# Fitting a nanobody to a bacterial glutaredoxin family protein

This site poses a problem of mixed chemistry. Oily and aromatic side chains on helices and strands lie beside loops that expose charges and bare backbone. A binder has to cover the nonpolar parts without stranding polar groups away from water.

The target is a glutaredoxin family protein from Bradyrhizobium, possibly a single domain of it: MYASTSSMFRTRPHVGDIVVYGSRWCGITMMVRRHLDRAGVPYHFVDWEAYPEARSQLEWLAGGRIASPTVTIGGQVLVQPSLRELDWALTRAGYR

The starting binder is a nanobody: EVQLVESGGGLVQAGGSLRLSCVASGITLSLLLNAWYRQPPGNERDWVATIVLSVTFYADSVKGRFTVSRDNAKNTLYLQMNSLEPEDTATYYCWDNGRRIWGQGTLVTVSS

Predicted complex (target, then binder):
Amino acid sequence: MYASTSSMFRTRPHVGDIVVYGSRWCGITMMVRRHLDRAGVPYHFVDWEAYPEARSQLEWLAGGRIASPTVTIGGQVLVQPSLRELDWALTRAGYR
Amino acid sequence: EVQLVESGGGLVQAGGSLRLSCVASGITLSLLLNAWYRQPPGNERDWVATIVLSVTFYADSVKGRFTVSRDNAKNTLYLQMNSLEPEDTATYYCWDNGRRIWGQGTLVTVSS
Repeated sequence: MYASTSSMFRTRPHVGDIVVYGSRWCGITMMVRRHLDRAGVPYHFVDWEAYPEARSQLEWLAGGRIASPTVTIGGQVLVQPSLRELDWALTRAGYR
Repeated sequence: EVQLVESGGGLVQAGGSLRLSCVASGITLSLLLNAWYRQPPGNERDWVATIVLSVTFYADSVKGRFTVSRDNAKNTLYLQMNSLEPEDTATYYCWDNGRRIWGQGTLVTVSS
């Protein structure tokens, strides 16, 4: 783990580490996605109206109600983060 | 103590199939995000596939050939690899995003 950890963490951020869940028609979700796009940060978008199972599973894991958008970064779940909260989480995870 | 262990790698001819497994011990796999990466000889680690809850995502180079799945009851992440090509030769690693840990890797060699 020691050598592997050091070598691995010098590589580019991984596209699979960030997921935005929500409705594509939600204004806050659009704003979060635009922010990530402008920052050049890769992410997966899960449109939970197209994947209702994902919405239910995320709600179960989050321990209750969730809202659009919900963003996962590096194992953290952020429900409707402000752009400042999002930037802080990106910095902590090594994306900025 | 806590670790991810990949298995199922080996030597296979082009066009063949392999199924990789990644078993977590000492922890439960994250229900949010698990992924497969690969490191071709002499190159950096590349993303292959991600499973987020019930939703899967794939690198363009493996779409239609590889399938990621997860059995949470068995604490195991899978990668089914079909129609293998020599360019798929790499050490394959599983990733658990919740603990931010890697497995030790399993070597896949695809001969032409």

Every structure and every effect on binding here is a computational judgment, and none is measured. Residues are numbered sequentially along each chain, not by an antibody scheme. Each mutant is made from, and compared with, the baseline, meaning the best design so far.

## R100Y

What does tyrosine do in place of this CDR3 arginine?

Prediction: The modelled interaction stays about the same. R100 only grazes the target's G74 and A93, while the tyrosine rests against G74. Binder Y37 shifts its hydrogen bond from target H14 to the V15 backbone. The charge seems to contribute little in this design, and the baseline keeps R100.

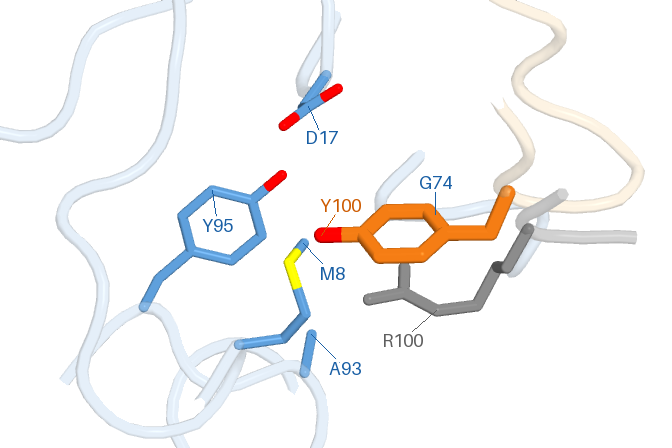
R100Y near target D17, G74 and A93, with the old side chain gray, the new one orange and target residues blue. In every panel, a dashed line is a polar contact in that particular model; some don't hold up in repeat predictions, and the text doesn't count them.

## L33D

How does an acid fare at this CDR1 position?

Prediction: L33D is predicted to destabilize the complex, and the mutant cannot be placed reliably. The leucine lies against the target's G16, next to its acidic D17. Aspartate probably gives up nonpolar contact while bringing like charges together. L33 stays.

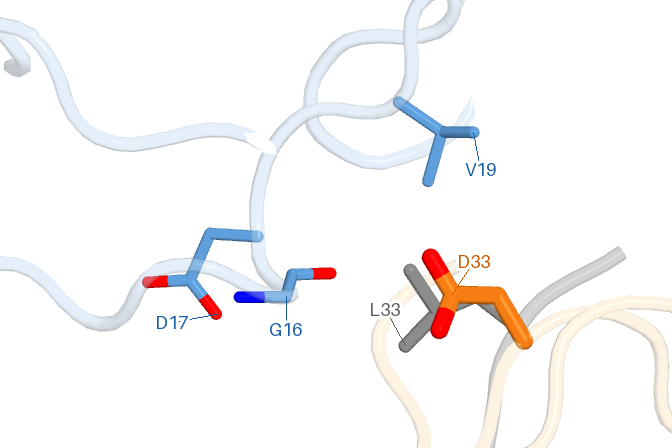
L33D beside target G16, D17 and V19.

## L53I and F57M

What follows from putting isoleucine and methionine into CDR2 together?

Prediction: The mutant is predicted to bind more weakly, with an uncertain pose. In the baseline, L53 meets the target's Y21, A54 and Q57, and F57 covers the target's H44 and V46. Earlier branching at 53 or the loss of a flat ring at 57 could spoil the fit, but the effects cannot be separated. Neither change is kept.

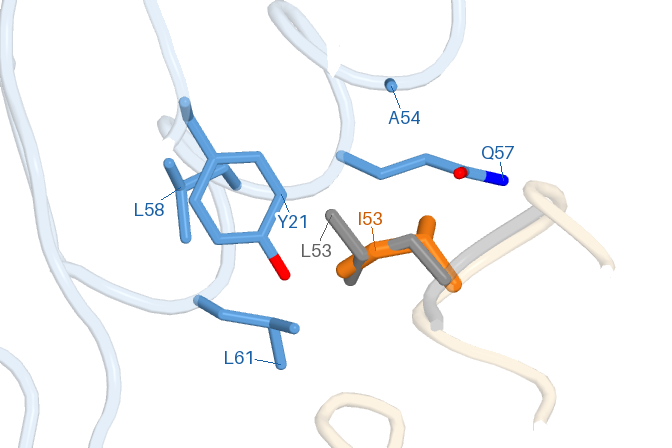
L53I near target Y21, A54 and Q57, with the mutant laid onto the baseline pose.

## F57G

What if binder position 57 has no side chain?

Prediction: The modelled interaction gets much weaker, and no dependable pose emerges. Glycine has nothing to lay over the target's H44 and V46, and it may also loosen the binder's backbone. The phenyl ring appears to be an important support and is retained.

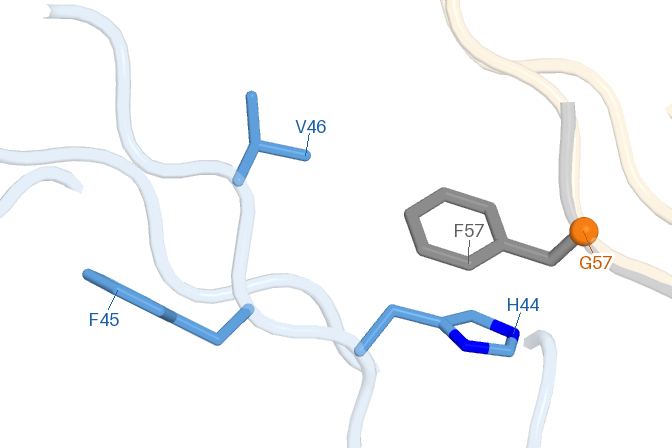
F57G near target H44, F45 and V46, with the mutant laid onto the baseline pose.

## L31Y and F57Y

How do tyrosines in CDR1 and CDR2 affect the complex?

Prediction: Together they are predicted to destabilize it, leaving the binder's placement in doubt. L31 touches the target's L61, and F57 its H44 and V46. Added bulk at 31 or a poorly accommodated hydroxyl at either site could be responsible. The baseline is unchanged.

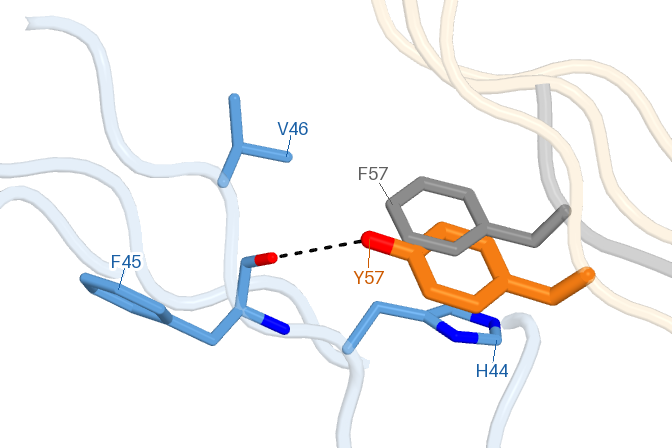
F57Y beside target H44, F45 and V46.

## L53W and N97L

What comes of tryptophan in CDR2 combined with leucine in CDR3?

Prediction: Modelled binding is roughly unchanged, although the pose shifts. W53 keeps contact with target A54 but leaves Y21 and Q57 for Y51. L97 reaches the target's L61, T72 and G75, where asparagine only skimmed the surface. Binder L32 gains target L58, while binder L31 and L33 lose their contacts. Gains and losses seem to cancel, and neither change is carried forward.

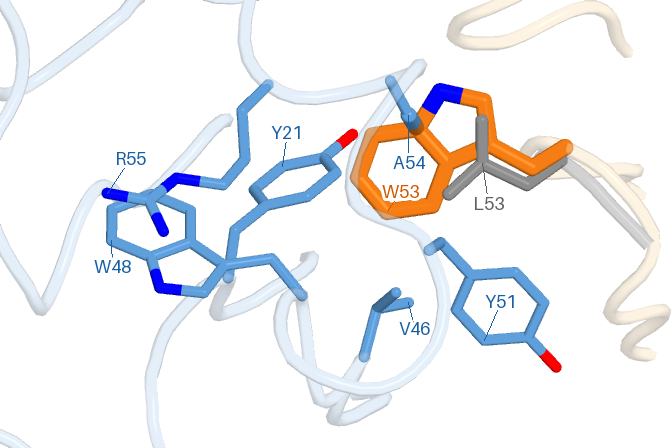
L53W near target Y21, Y51 and A54, with the old binder laid onto the new pose.

## L53F

What does phenylalanine do at binder position 53?

Prediction: This mutant is predicted to bind more tightly. The ring preserves leucine's contacts with target Y21, A54 and Q57 and extends to L58, apparently filling more of the nonpolar space between strand and helix. The gain comes even though binder L31 loses target L61 and binder Y37 loses its hydrogen bond to target H14. F53 enters the baseline.

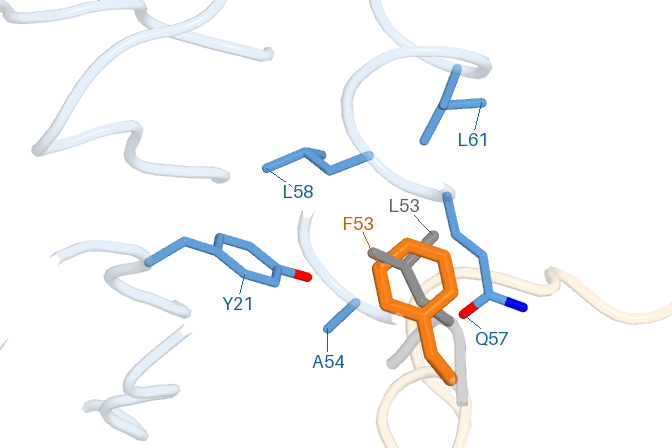
L53F among target Y21, A54, Q57, L58 and L61.

## F53Y

What happens when that ring carries a hydroxyl?

Prediction: F53Y is predicted to destabilize the complex greatly, and its pose is unresolved. Phenylalanine sits among the target's Y21, A54, Q57 and L58. An oxygen at the ring's tip may crowd this space or be buried without a hydrogen-bond partner. F53 remains.

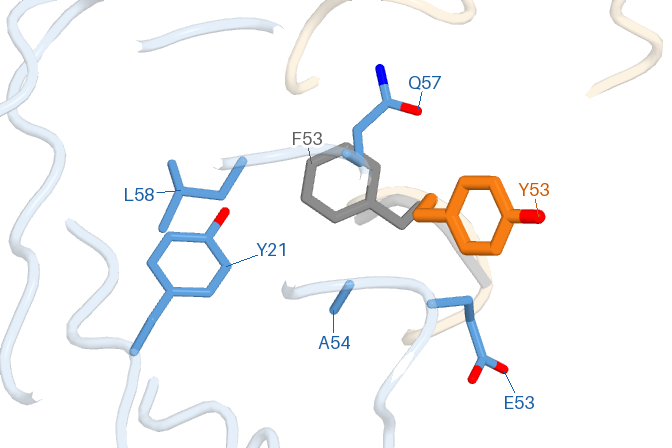
F53Y near target Y21, A54, Q57 and L58.

## V52T

How does threonine compare with the similarly shaped valine in CDR2?

Prediction: The two are about level in modelled binding. Valine leans on the target's Y21, and threonine hydrogen-bonds to it instead. Binder W47 and V55 pick up contacts, but binder T50 loses both its packing and its hydrogen bond with target H44. The exchange looks even, so V52 stays.

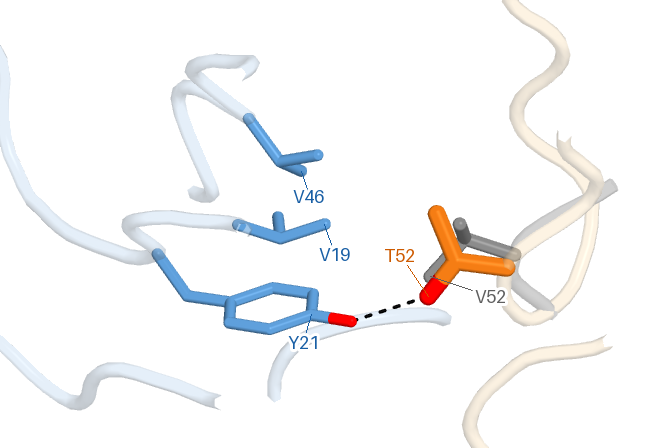
V52T beside target V19, Y21 and V46.

## N97G

What is the effect of removing this CDR3 side chain?

Prediction: The modelled interaction gets stronger. In the current baseline, N97 touches target G74 and hydrogen-bonds to its backbone, whereas glycine makes almost no contact. The gains appear elsewhere. Binder G98 forms a backbone-to-backbone hydrogen bond with target G75, and binder R100 forms a salt bridge with target D17. Binder L33 also meets D17, while binder W95 loses its hydrogen bond to it.

Glycine's small size and flexibility probably let CDR3 settle against the target's loop. G97 joins F53 in the baseline.

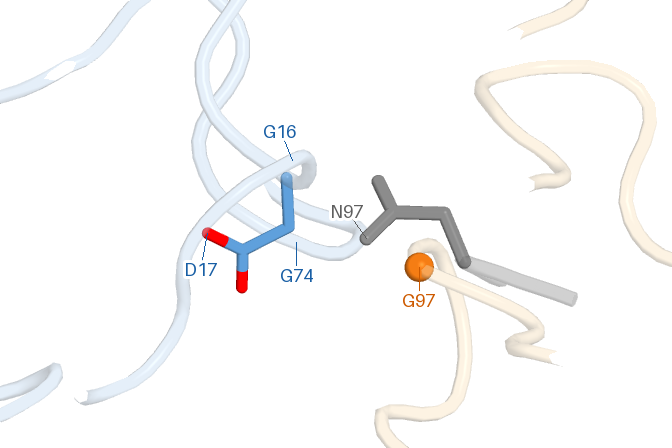
N97G near target G16, D17 and G74.

## F53L

With G97 in place, what does a return to leucine at 53 do?

Prediction: The mutant is predicted to bind far more weakly. F53 now reaches the target's L58 and L61 as well as Y21 and Q57. Leucine touches Y21, A54 and Q57 but misses both target leucines. Binder L31 regains target L61, which evidently does not make up for the ring. F53 is kept.

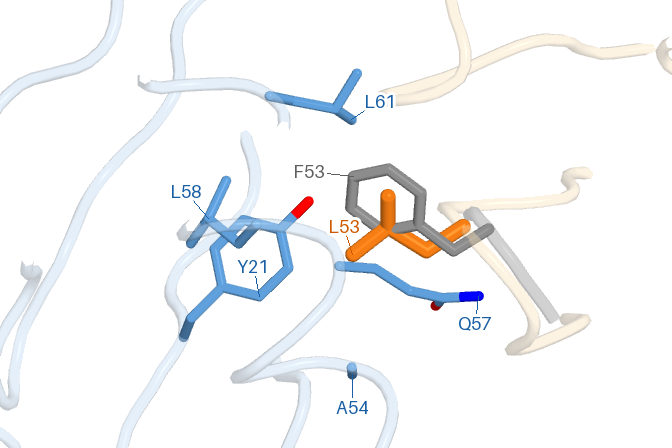
F53L among target Y21, A54, Q57, L58 and L61.

## L33V

How does a shorter nonpolar side chain fare at binder position 33?

Prediction: Binding is expected to be weaker. Leucine rests against target D17, but valine only brushes target V19. Binder L32 gains target T72, while the backbone bond between binder G98 and target G75 disappears. Valine seems too short for this spot, and L33 stays.

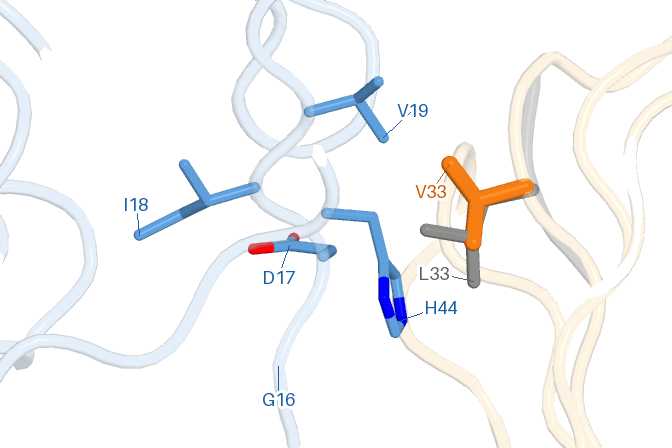
L33V near target G16, D17 and V19.

## L33F

What about a larger one at the same position?

Prediction: The stability of the modelled complex hardly moves. Phenylalanine keeps target D17 and adds G16, V19 and H44. There appears to be room for a ring, but more contact brings no clear benefit, so leucine is retained.

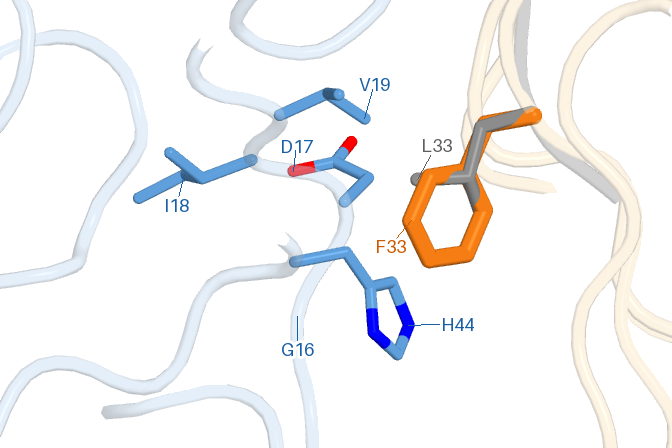
L33F near target G16, D17, V19 and H44.

## S54Y and R100N

What results from tyrosine in CDR2 together with asparagine in CDR3?

Prediction: The pair is predicted to destabilize the complex severely, with no trustworthy pose. S54 sits loosely by the target's E53 and Q57. R100 now pairs with target D17, lies against A93 and hydrogen-bonds to the A93 backbone. Asparagine lacks that charge and reach, though tyrosine could also crowd the target's helix. Both changes are dropped.

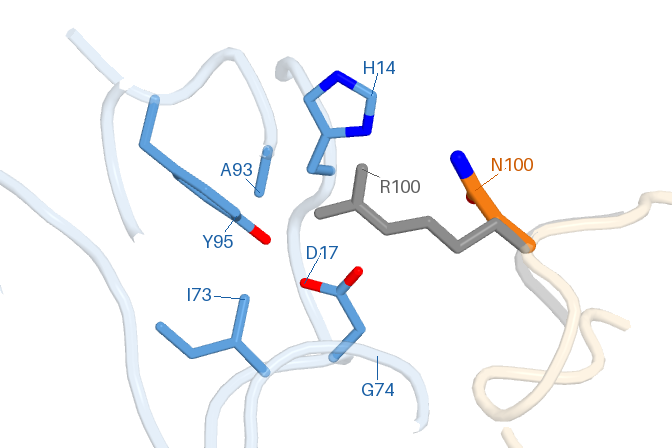
R100N near target D17, G74 and A93, with the mutant laid onto the baseline pose.

## L32F and F53L

What if CDR1 gains a phenylalanine while CDR2 gives one up?

Prediction: The modelled interaction gets weaker. F32 keeps leucine's contacts with target L61 and G75 and adds V77. L53 again falls short of target L58 and L61, and binder G98 loses its bond to target G75. F53L alone costs more on this same baseline, so F32 may partly compensate. Neither change is adopted.

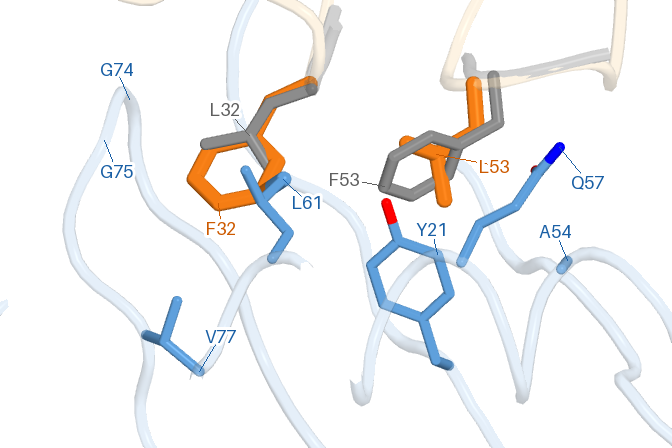
F53L and L32F near target Y21, Q57, L61, G75 and V77.

## F53Y and G98S

How do new hydroxyls in CDR2 and CDR3 behave together?

Prediction: Much weaker binding is predicted. Y53 touches target Y21, A54 and Q57 but loses L58 and L61. S98 lacks glycine's backbone bond to target G75 and only skims that loop. The earlier F53Y mutant makes tyrosine a likely cause, while serine's share is unknown. The baseline stands.

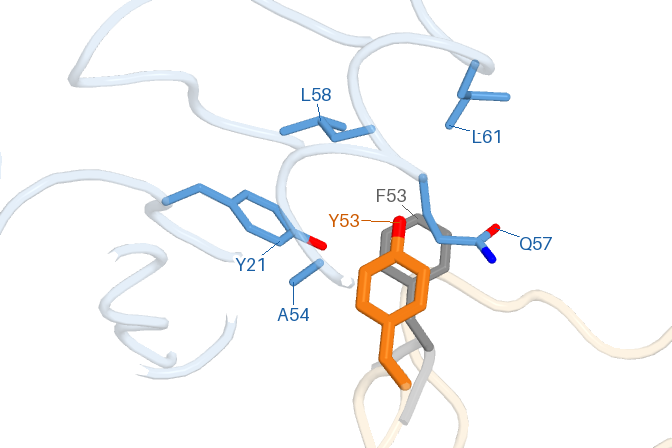
F53Y among target Y21, A54, Q57, L58 and L61.

## S54F and R100N

What happens when phenylalanine at binder position 54 accompanies R100N?

Prediction: Again the modelled interaction gets far weaker and the pose is doubtful. Asparagine cannot reproduce arginine's salt bridge to target D17, and a ring replaces the small serine near target E53 and Q57. Both R100N mutants carry an aromatic residue at 54, so the cause remains open. S54 and R100 stay.

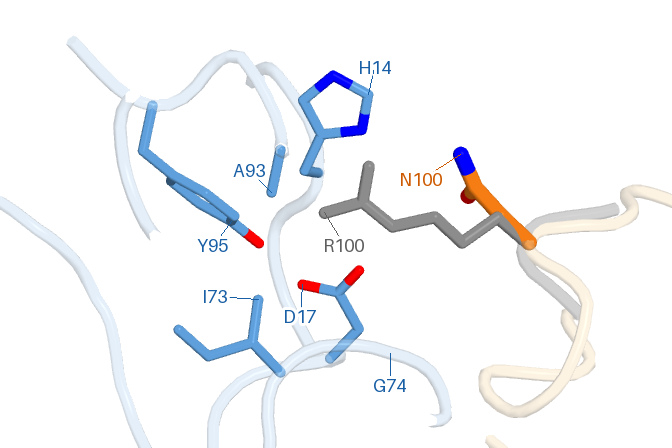
R100N near target D17, A93 and Y95, with the mutant laid onto the baseline pose.

## L31P and S54N

What do proline in CDR1 and asparagine in CDR2 do together?

Prediction: They are predicted to stabilize the complex. L31 has no consistent target contact in the baseline, and proline only grazes target L61. N54, like serine, lightly touches target E53 and Q57, and it also brushes A54. These contacts do not explain the gain. Proline might stiffen CDR1, but neither change can be credited alone. Both are kept.

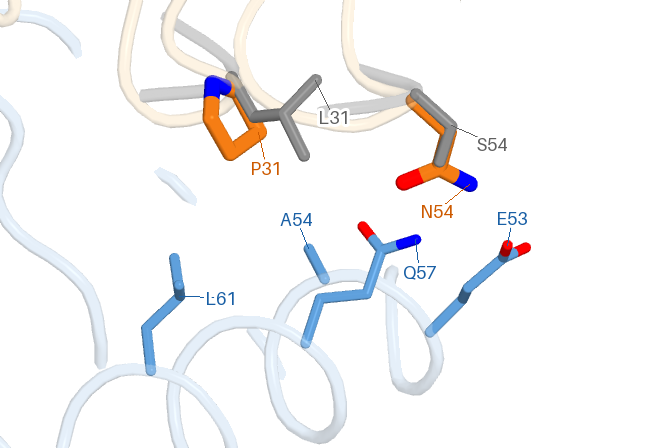
S54N and L31P near target E53, A54, Q57 and L61.

## The resulting design

The best design carries L31P, L53F, S54N and N97G. It is predicted to bind far more tightly than the starting nanobody, and its interface is modelled with confidence.

Its sequence is: EVQLVESGGGLVQAGGSLRLSCVASGITLSPLLNAWYRQPPGNERDWVATIVFNVTFYADSVKGRFTVSRDNAKNTLYLQMNSLEPEDTATYYCWDGGRRIWGQGTLVTVSS

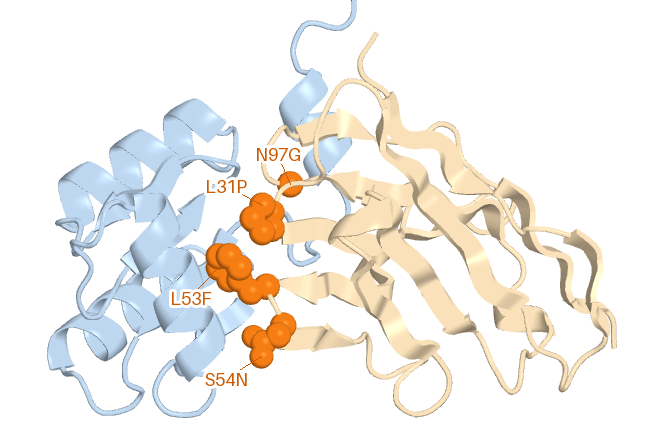
The final complex, with the target pale blue, the binder pale orange and the side chains that differ from the start as orange spheres.

## What does this target want from a binder?

The predictions favor phenylalanine at binder position 53, set among the target's Y21, A54, Q57, L58 and L61, and another at 57 over the target's H44 and V46. Position 33 suits a nonpolar side chain with at least leucine's reach, while 52 accepts valine or threonine beside target Y21.

In CDR3 they favor glycine at 97. With it, binder G98 bonds to the backbone of target G75, and R100 reaches target D17 and A93. Proline at 31 and asparagine at 54 are favored as a pair. The framework also contributes in the final model: binder D46 forms a salt bridge with target R12, and binder Y37, E44 and W47 meet the same target loop.

The predictions argue against leucine or tyrosine at binder position 53, glycine at 57, and aspartate or valine at 33. They also disfavor an aromatic residue at 54 combined with asparagine at 100.